The target is a Mop domain-containing protein from a Gemmatimonadota bacterium. Its binding site combines an exposed strand edge, a short helix and neighbouring loops.

Target sequence: MTPENLFRVDLPAGDGVKTVRVGSIALVVMTDRTGPAVVAVPPTDIFVSREPLPSSARNVFKGRVTGMAIEHRGAGVHVRADMGGVELVAAVTAEAAQDLALNPGGAVVFSFKATAVQVF

Starting minibinder, 77 residues: SIKELYDEVIRLIREQFSKEQAGILKDALEKVLKKYSPSLKKVFLSVLINILKEHPKIKADKALKIIENGEFDANIN

Folding the sequences together gives this model.
């Protein structure tokens, strides 16, 4: 398996909900870890929409689709998007990709909860 | 429908490529579509149509790789 959405970060002091810089974007992470770490966002935990929608997600990024890949084994679509210079990958069903009319170059919003960010 | 999307891809391929190249691309297209569910066929064909319309000068070897791999990049060239 090829891991996706992995970033090396330096987690700030404190417990609970923290903000950490990844390039030009800020990730909101729930952790009591401090210092150097790797954070990961599973592609299946990313909610995809055309416009921002009200939700409990604390991570909301607007961007453009840089690529799409059809998964032969999983019956799904991987959507790669540039979020302010940081690339994120979301996994959606074929039906969702069709309903949202996702295409390379198109505008997209990726959303995920602070709790969806894994810390290693 | 899948047939309408397929026919549009074939029309674009025949318009943009030589008869020999179009045959190669058509064969590759049919081969990969056999692997896909109906929903994936629709997404694949729809995105491919978009790519071919946005890049009418795309080289046949690049178009073939896109079809074979099912990987669509926003920046071609």
């Amino acid at each position: 398996m090829t891991p996706e959405n992995l970033f090396r970060v330096d987690l700030p002091a404190g417990d609970g909900v923290k903000t950490v810089r990844v390039g030009s974007i800020a990730l909101v992470v729930m952790t009591d870890r401090t210092g150097p770490a790797v954070v990961a966002v599973p592609p299946t935990d990313i909610f995809v929409s055309r416009e921002p929608l009200p939700s409990s997600a604390r991570n909301v990024f607007k961007g453009r689709v840089t690529g799409m890949a059809i998964e032969h084994r999983g019956a799904g679509v991987h959507v790669r998007a540039d979020m302010g210079g940081v690339e994120l990958v979301a996994a959606v069903t074929a039906e969702a990709a069709q309903d949202l009319a996702l295409n390379p170059g198109g505008a997209v919003v990726f959303s995920f909860k602070a709790t969806a960010v894994q810390v290693f | 429908s899948i047939k309408e999307l397929y026919d549009e891809v074939i029309r674009l391929i025949r318009e943009q490529f030589s008869k020999e190249q179009a045959g190669i691309l058509k064969d590759a297209l049919e081969k990969v579509l056999k692997k896909y569910s109906p929903s994936l066929k629709k997404v694949f064909l729809s995105v491919l149509i978009n790519i071919l319309k946005e890049h009418p000068k795309i080289k046949a070897d690049k178009a073939l790789k896109i079809i074979e791999n099912g990987e669509f990049d926003a920046n071609i060239n």

All structures and binding effects here are computed, and none has been measured. Each variant is compared with the reference, the best design so far, and its swaps are kept only if it becomes the new reference. Target residues are labelled as such; all others are the binder's.

Problem: Strand residue Phe72 pairs backbones with target Met68 and touches target Ile70. Loop residue Ala74 pairs with target Thr66 and touches target Pro104. Is F72P+A74E predicted to be affinity-enhancing, affinity-reducing or affinity-neutral?

Solution: Strongly affinity-reducing, in the prediction. No reliable bound arrangement emerges. Proline lacks a backbone NH and probably disrupts the pairing, though Glu74 may contribute.

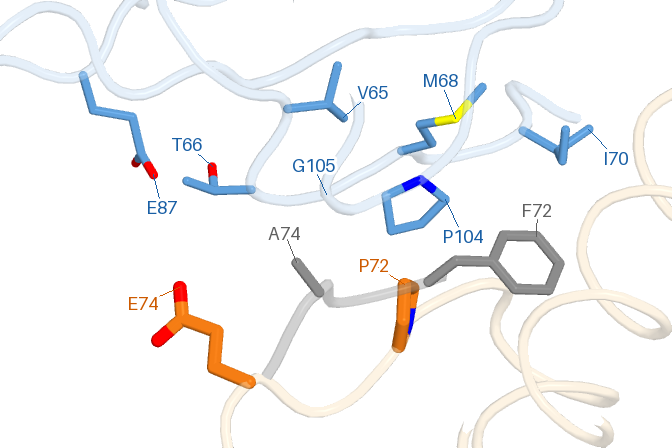
F72P+A74E is laid onto the reference's pose near target Thr66, Met68 and Ile70, with old side chains gray, new ones orange and target residues blue. Each close-up shows one of several predicted models, with close polar atoms joined by dashes; only those that persist from model to model count as bonds in the text.

Problem: Val43, in helix 3, rests against target Ala94, Ala97 and Gln98, and Phe72 against target Ile70. Is V43A+F72V a good or bad idea for binding?

Solution: A bad idea; predicted binding drops sharply. The binder's placement becomes uncertain, perhaps because both swaps remove hydrophobic bulk from the interface.

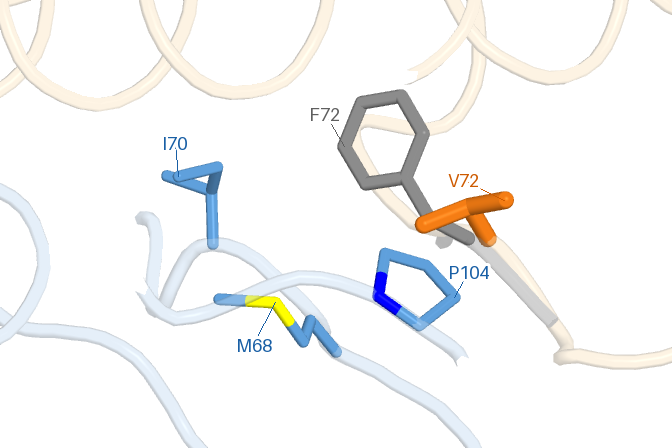
F72V is shown with target Met68, Ile70 and Pro104.

Problem: Lys35, in helix 2, grazes target His72, while Phe72 lies along the target strand. Can K35P+F72K out-bind the reference?

Solution: No, it is predicted to fall far short. Without a dependable pose the cause is unclear: proline may distort the helix, and lysine brings charge to a nonpolar patch.

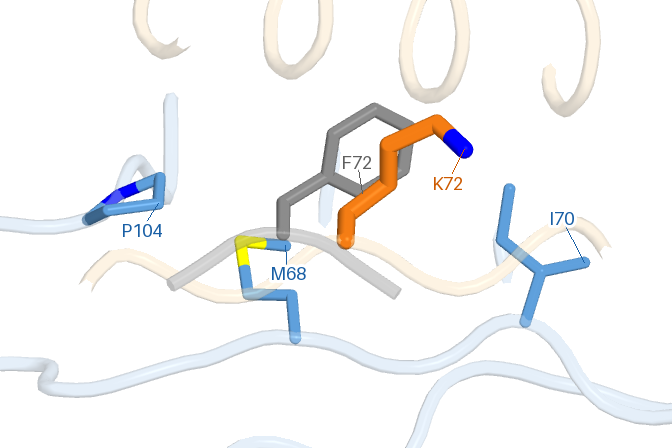
F72K appears beside target Met68, Ile70 and Pro104.

Problem: In helix 3, Ser39 hydrogen-bonds to target Glu95, Val47 touches target Met68 and Pro104, and Ile51 touches that same proline. True or false: S39A+V47A+I51V binds less tightly than the reference.

Solution: True, modelled binding is weaker. Ala39 meets target Ala94 and Glu95 without the hydrogen bond, Ala47's backbone bonds to target Asn103, and Val51 loses steady contact. Trimming positions 47 and 51 together may sacrifice too much packing.

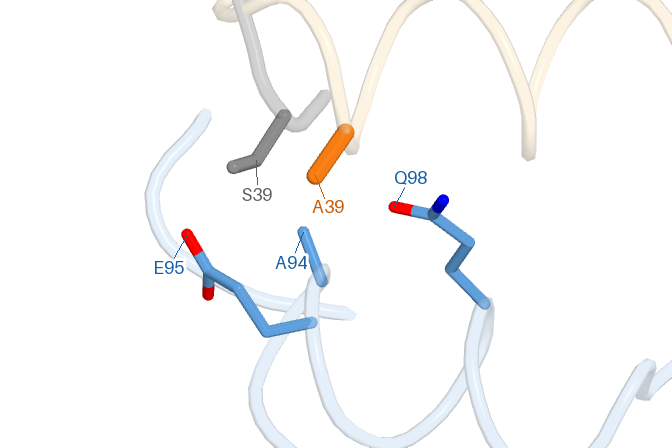
S39A is shown with target Ala94, Glu95 and Gln98.

Problem: In helix 3, Lys42 touches target Gln98, Phe44 grazes target Ile70 and Ile51 meets target Pro104. Phe72 also contacts target Ile70. How would you categorise the effect of K42E+F44L+I51M+F72Y on affinity?

Solution: Strongly affinity-reducing, as computed. The modelled complex is too uncertain to tie the loss to any one swap.

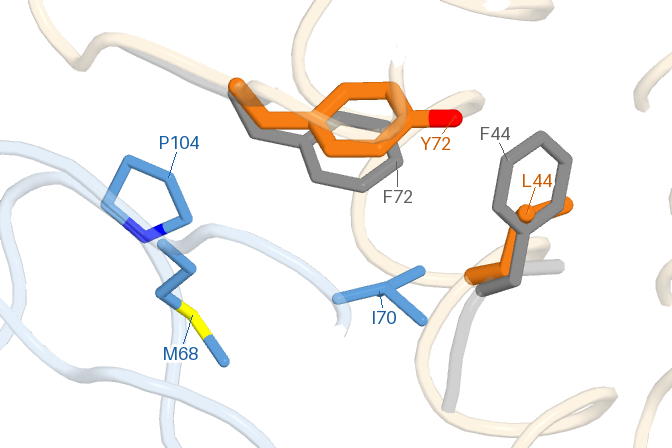
F44L+F72Y appears near target Met68, Ile70 and Pro104.

Problem: Loop residue Tyr36 touches target Ile70 and His72, and Leu40 in helix 3 touches target Ile70 and Ala94. Phe72 and Ala74 pair with the target strand. Y36W+L40K+F72V+A74R: good idea or bad?

Solution: Bad; expected binding falls steeply. No trustworthy pose remains, possibly because charges replace nonpolar contacts while position 72 loses its ring.

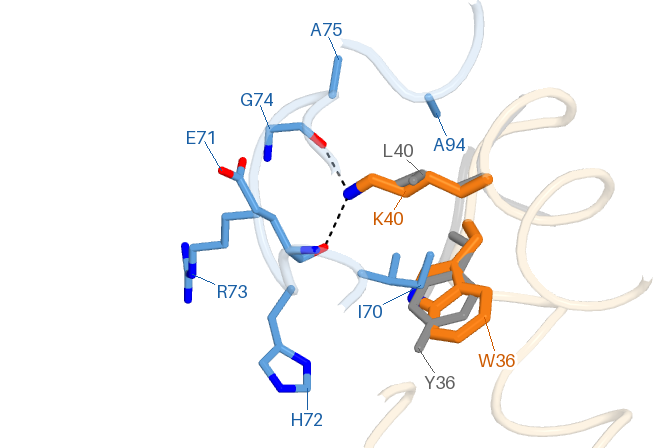
Y36W+L40K is shown with target Ile70, His72 and Ala94.

Problem: Tyr36 and Leu40 both lean on target Ile70, with which loop residue Gly70 pairs backbones. Can Y36L+L40S+G70F out-bind the reference?

Solution: No, its predicted binding is far weaker. Leu36 only brushes the target, and Ser40 trades its packing for a hydrogen bond to the backbone of target Gly74. Phe70 stays paired and touches target His72. Poorer cover for target Ile70, or the loss of glycine's flexibility, may be responsible.

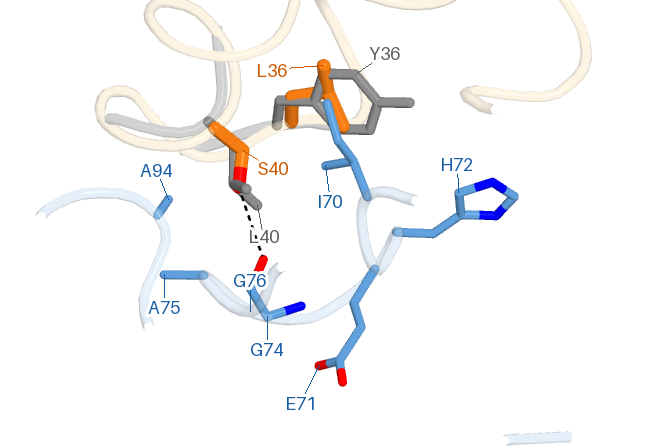
Y36L+L40S appears beside target Ile70, His72 and Gly74.

Problem: Lys41, in helix 3, makes no lasting target contact, and strand residue Asp73 skims target Thr66, Gly67 and Pro104. True or false: K41Q+D73P binds less tightly than the reference.

Solution: False; it is predicted to bind more tightly and becomes the reference. Unchanged contacts at both positions leave this unexplained, though Val43 now reaches target Ile70 and Phe72 settles against target Met68. Proline may stiffen the strand in a suitable shape.

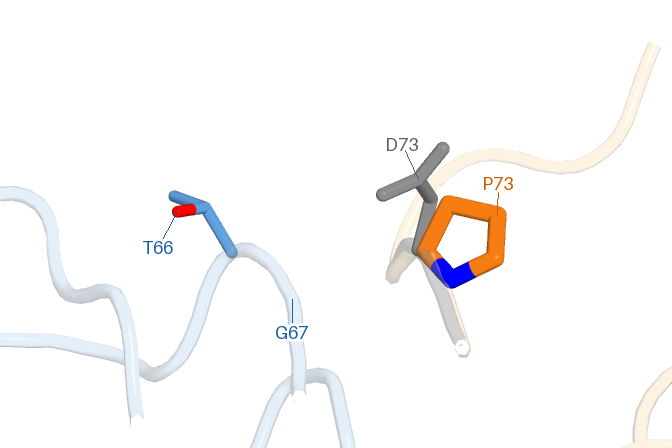
D73P is shown with target Thr66 and Gly67.

Problem: Ser39 hydrogen-bonds to target Glu95 and Gln98, and Leu40 sits against target Ile70, Gly76 and Ala94. Does S39G+L40Q enhance affinity, reduce it or leave it alone?

Solution: It enhances predicted affinity, and both swaps are kept. Gly39 loses serine's bonds, but Gln40 still touches target Ile70 while hydrogen-bonding to the backbone of target Glu71, Gly74 and Gly76. Glutamine seems long enough to keep the packing that serine lost here, with an amide suited to the loop's exposed backbone.

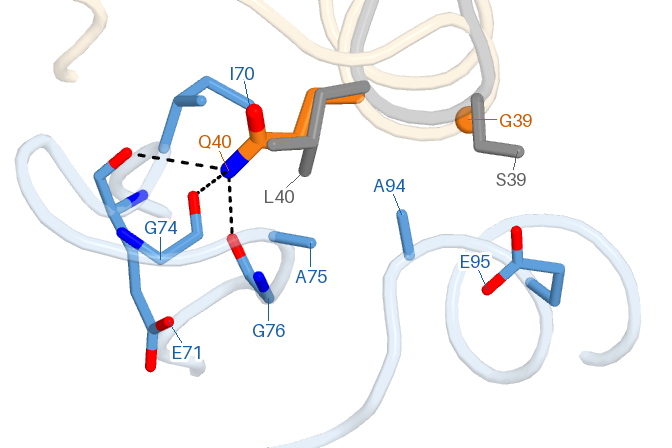
S39G+L40Q appears with target Ile70, Glu71, Gly74, Gly76 and Glu95.

Problem: Loop residue Ser37 grazes target Ala75, and strand residue Glu71 grazes target Met68 and Ala69. Phe72 and Ala74 pair with target Met68 and Thr66. Is S37Y+E71I+F72Y+A74V a good or bad idea?

Solution: A bad idea; computed binding drops greatly. Tyr37 rests on target Ala75, but Tyr72 loses both the pairing and target Ile70, and Val74 leaves target Pro104. A loosened strand is the likely cause.

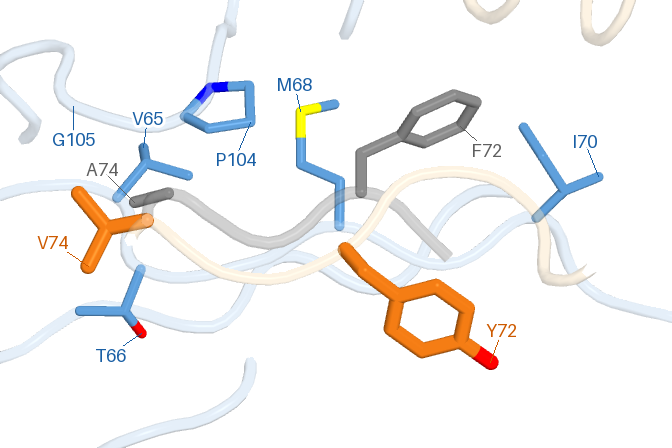
F72Y+A74V is shown with target Thr66, Met68, Ile70 and Pro104.

Problem: In helix 3, Gly39 skims target Ala94 and Glu95, Val47 touches target Met68 and Pro104, and Asn50 hydrogen-bonds to target Asn103. Loop residue Ile76 has no stable target contact. Can G39A+V47A+N50T+I76P out-bind the reference?

Solution: Yes, the prediction says it can, making it the new reference. Ala39 nestles against target Ala94 and Glu95. Thr50 and the Ala47 backbone hydrogen-bond to target Asn103, and both residues touch target Pro104. The helix may sit closer, but both alanines also appeared in a losing variant, so context seems to matter.

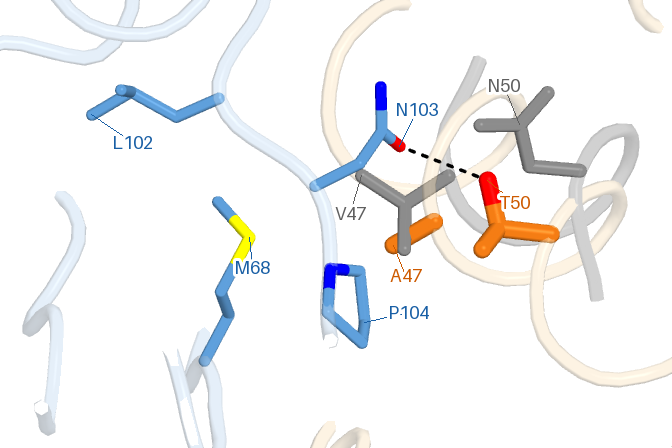
V47A+N50T appears near target Met68, Asn103 and Pro104.

Problem: Ser46, Ala47 and Thr50, all in helix 3, hydrogen-bond to target Asn103, while Glu71 brushes the target strand. True or false: S46T+A47L+T50Y+E71F binds less tightly than the reference.

Solution: False; modelled binding is roughly equal, so the reference stays. Thr46 bonds to target Gln98, Tyr50 bonds to target Asn103 and Pro104, and Leu47 and Phe71 meet target Met68. Ala39 and Gln40 lose target Ala94, perhaps cancelling the gains.

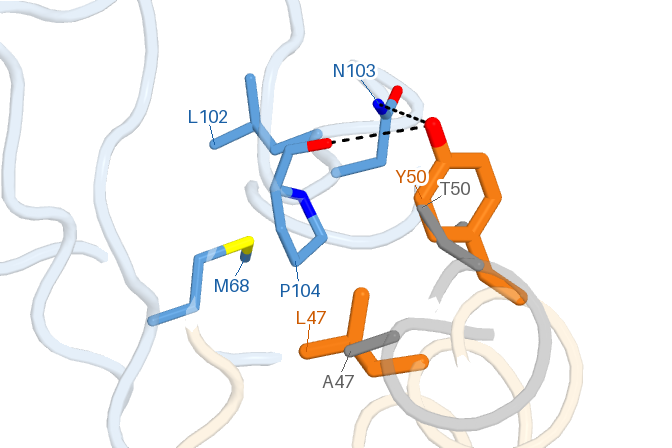
A47L+T50Y is shown with target Met68, Asn103 and Pro104.

Problem: Phe44 rests on target Ile70, and Ala47 adjoins target Asn103 and Pro104. Is F44L+A47R affinity-enhancing, affinity-reducing or affinity-neutral?

Solution: Strongly affinity-reducing, by prediction. Arg47 hydrogen-bonds to target Ala97, Gln98, Leu102 and Asn103, yet Thr50 loses its hold and Leu44 scarcely reaches target Ile70. Arginine's bonds may not repay the cost of fitting a large charged group here.

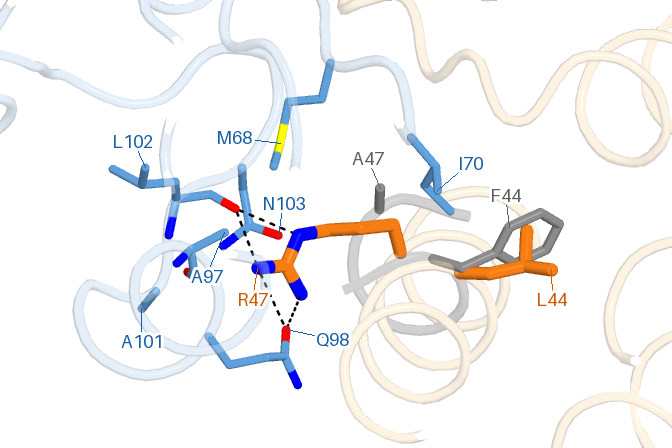
F44L+A47R appears with target Ile70, Ala97, Gln98 and Asn103.

Problem: Lys42 touches target Gln98, Ser46 bonds to target Asn103 and Ile51 meets target Pro104. Val43 sits among target Ile70, Val77, Ala94, Ala97 and Gln98. K42R+V43A+S46I+I51M: good idea or bad?

Solution: Bad; predicted binding plunges, leaving no credible pose. Both variants containing V43A fare this way, suggesting that valine fills an important hollow, though neither isolates it.

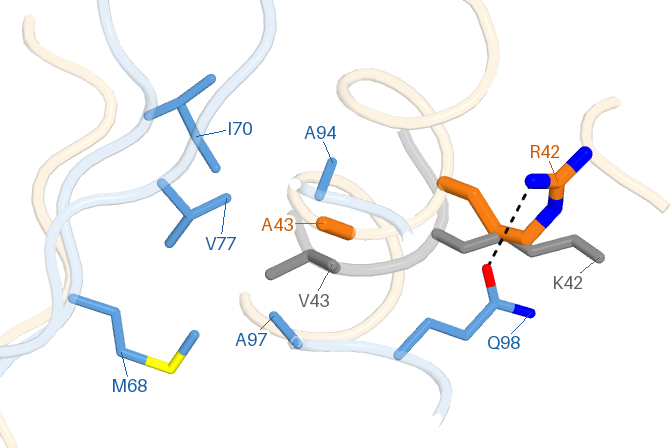
K42R+V43A is shown with target Ile70, Val77, Ala97 and Gln98.

Problem: Ser46 and the Ala47 backbone both hydrogen-bond to target Asn103. Can S46A+A47F out-bind the reference?

Solution: No, it is expected to fall short. Both bonds vanish. Phe47 reaches target Met68, Ile70, Val77 and Pro104, but Val43 loses target Ile70 and Val77, so the ring may be competing for valine's space.

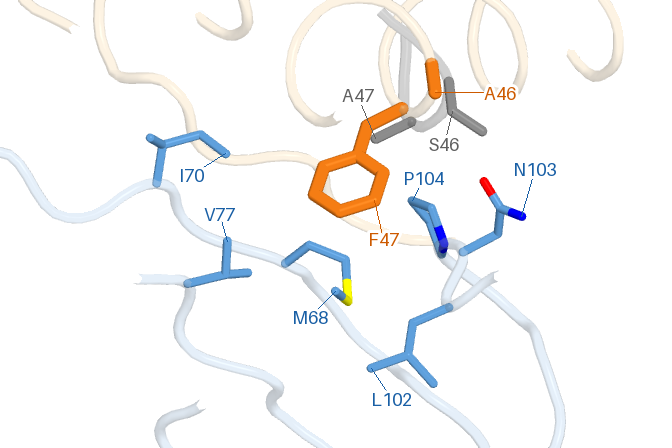
S46A+A47F appears beside target Met68, Ile70, Val77 and Asn103.

Problem: Ala47 contacts target Asn103 and Pro104, and Gly70 pairs with target Ile70. True or false: A47V+G70V binds less tightly than the reference.

Solution: True, far less tightly in the prediction. Val47 gains target Met68 but loses its hydrogen bond, and Val70 stays paired. Gln40, Val43 and Phe44 each lose some packing, hinting that the added bulk shifts helix 3.

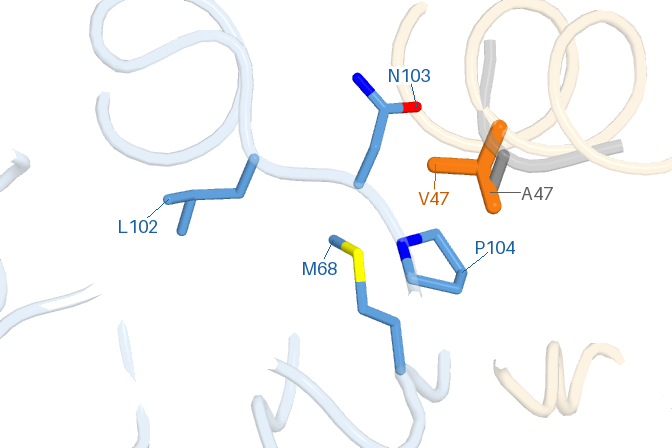
A47V is shown with target Met68, Asn103 and Pro104.

Problem: Ala39 lies against target Ala94 and Glu95, and Ile51 against target Pro104. Which affinity category fits A39Y+I51S: enhancing, reducing or neutral?

Solution: Reducing, by a large computed margin. Tyr39 adds a hydrogen bond to target Glu95 and contact with target Gln98, while Ser51 hardly reaches target Pro104. These contacts explain little of so large a loss; serine might also destabilise the helix.

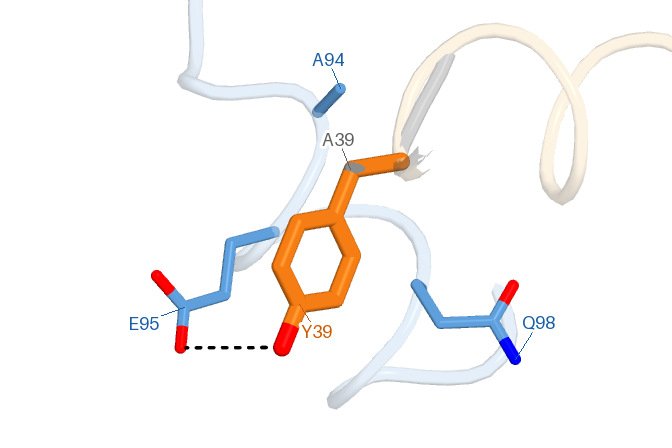
A39Y appears near target Ala94, Glu95 and Gln98.

Problem: Phe44 touches target Ile70, and Glu71 skims target Met68 and Ala69. Is F44Y+E71V a good or bad idea?

Solution: Neither, really. Predicted binding holds steady, and the reference stays. Both positions keep their contacts, which probably explains the tie, although Asn69 loses a backbone hydrogen bond to target His72.

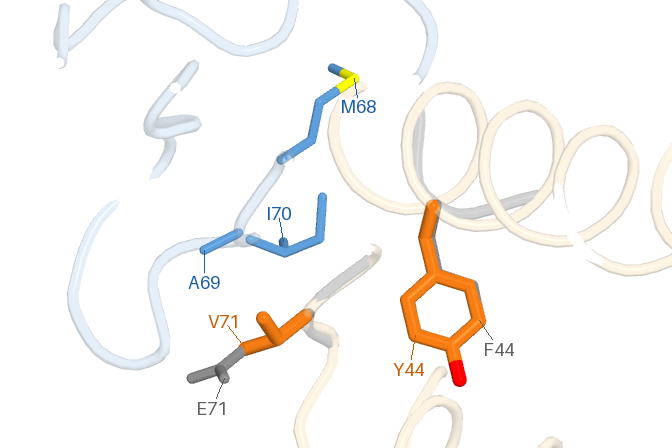
F44Y+E71V is shown with target Met68, Ala69 and Ile70.

Problem: Val32, in helix 2, has no persistent target contact, Lys42 touches target Gln98 and Phe44 touches target Ile70. Can V32A+K42S+F44A out-bind the reference?

Solution: Yes, it is predicted to, and it becomes the reference. Ser42 hydrogen-bonds to target Gln98 and Ala44 still meets target Ile70, though Thr50 and Ile51 leave target Pro104. The new bond may help, but the swaps cannot be credited separately.

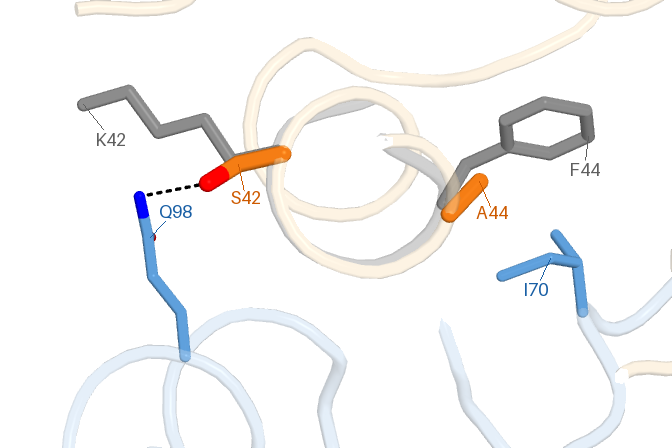
K42S+F44A appears beside target Ile70 and Gln98.

This variant is the best overall, with a confidently modelled interface and far better predicted binding than the start. It carries V32A+S39A+L40Q+K41Q+K42S+F44A+V47A+N50T+D73P+I76P.

Final sequence: SIKELYDEVIRLIREQFSKEQAGILKDALEKALKKYSPAQQSVALSALITILKEHPKIKADKALKIIENGEFPANPN

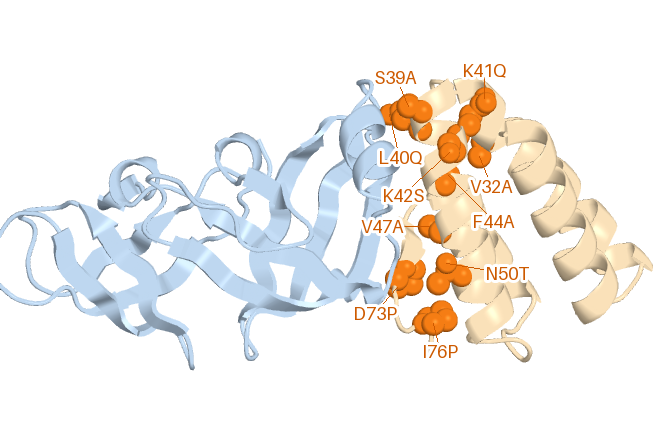
The final complex shows the target in pale blue and the binder in pale orange, with side chains that differ from the start as orange spheres.

The predictions favor a binder that pairs with the target's strand edge and lays a helix alongside. Gly70, Phe72 and Ala74 pair backbones with target Ile70, Met68 and Thr66, and appear to need glycine, a nonpolar ring and a small side chain, respectively. On the helix, the favored residues are a compact hydrophobic Val43 near target Ile70 and Val77, and Gln40, whose amide can reach the backbone of target Gly74 and Gly76. Short hydroxyl side chains suit the polar partners: Ser42 for target Gln98, and Ser46 and Thr50 for target Asn103. Alanine suffices at binder positions 39, 44 and 47, and proline fits at 73.

The predictions argue against replacing Phe72 or Gly70, shrinking Val43 or changing Ile51, although each was only tried alongside other swaps. They also discourage bulk at position 47, where variants that enlarge the alanine gain contacts yet at best tie.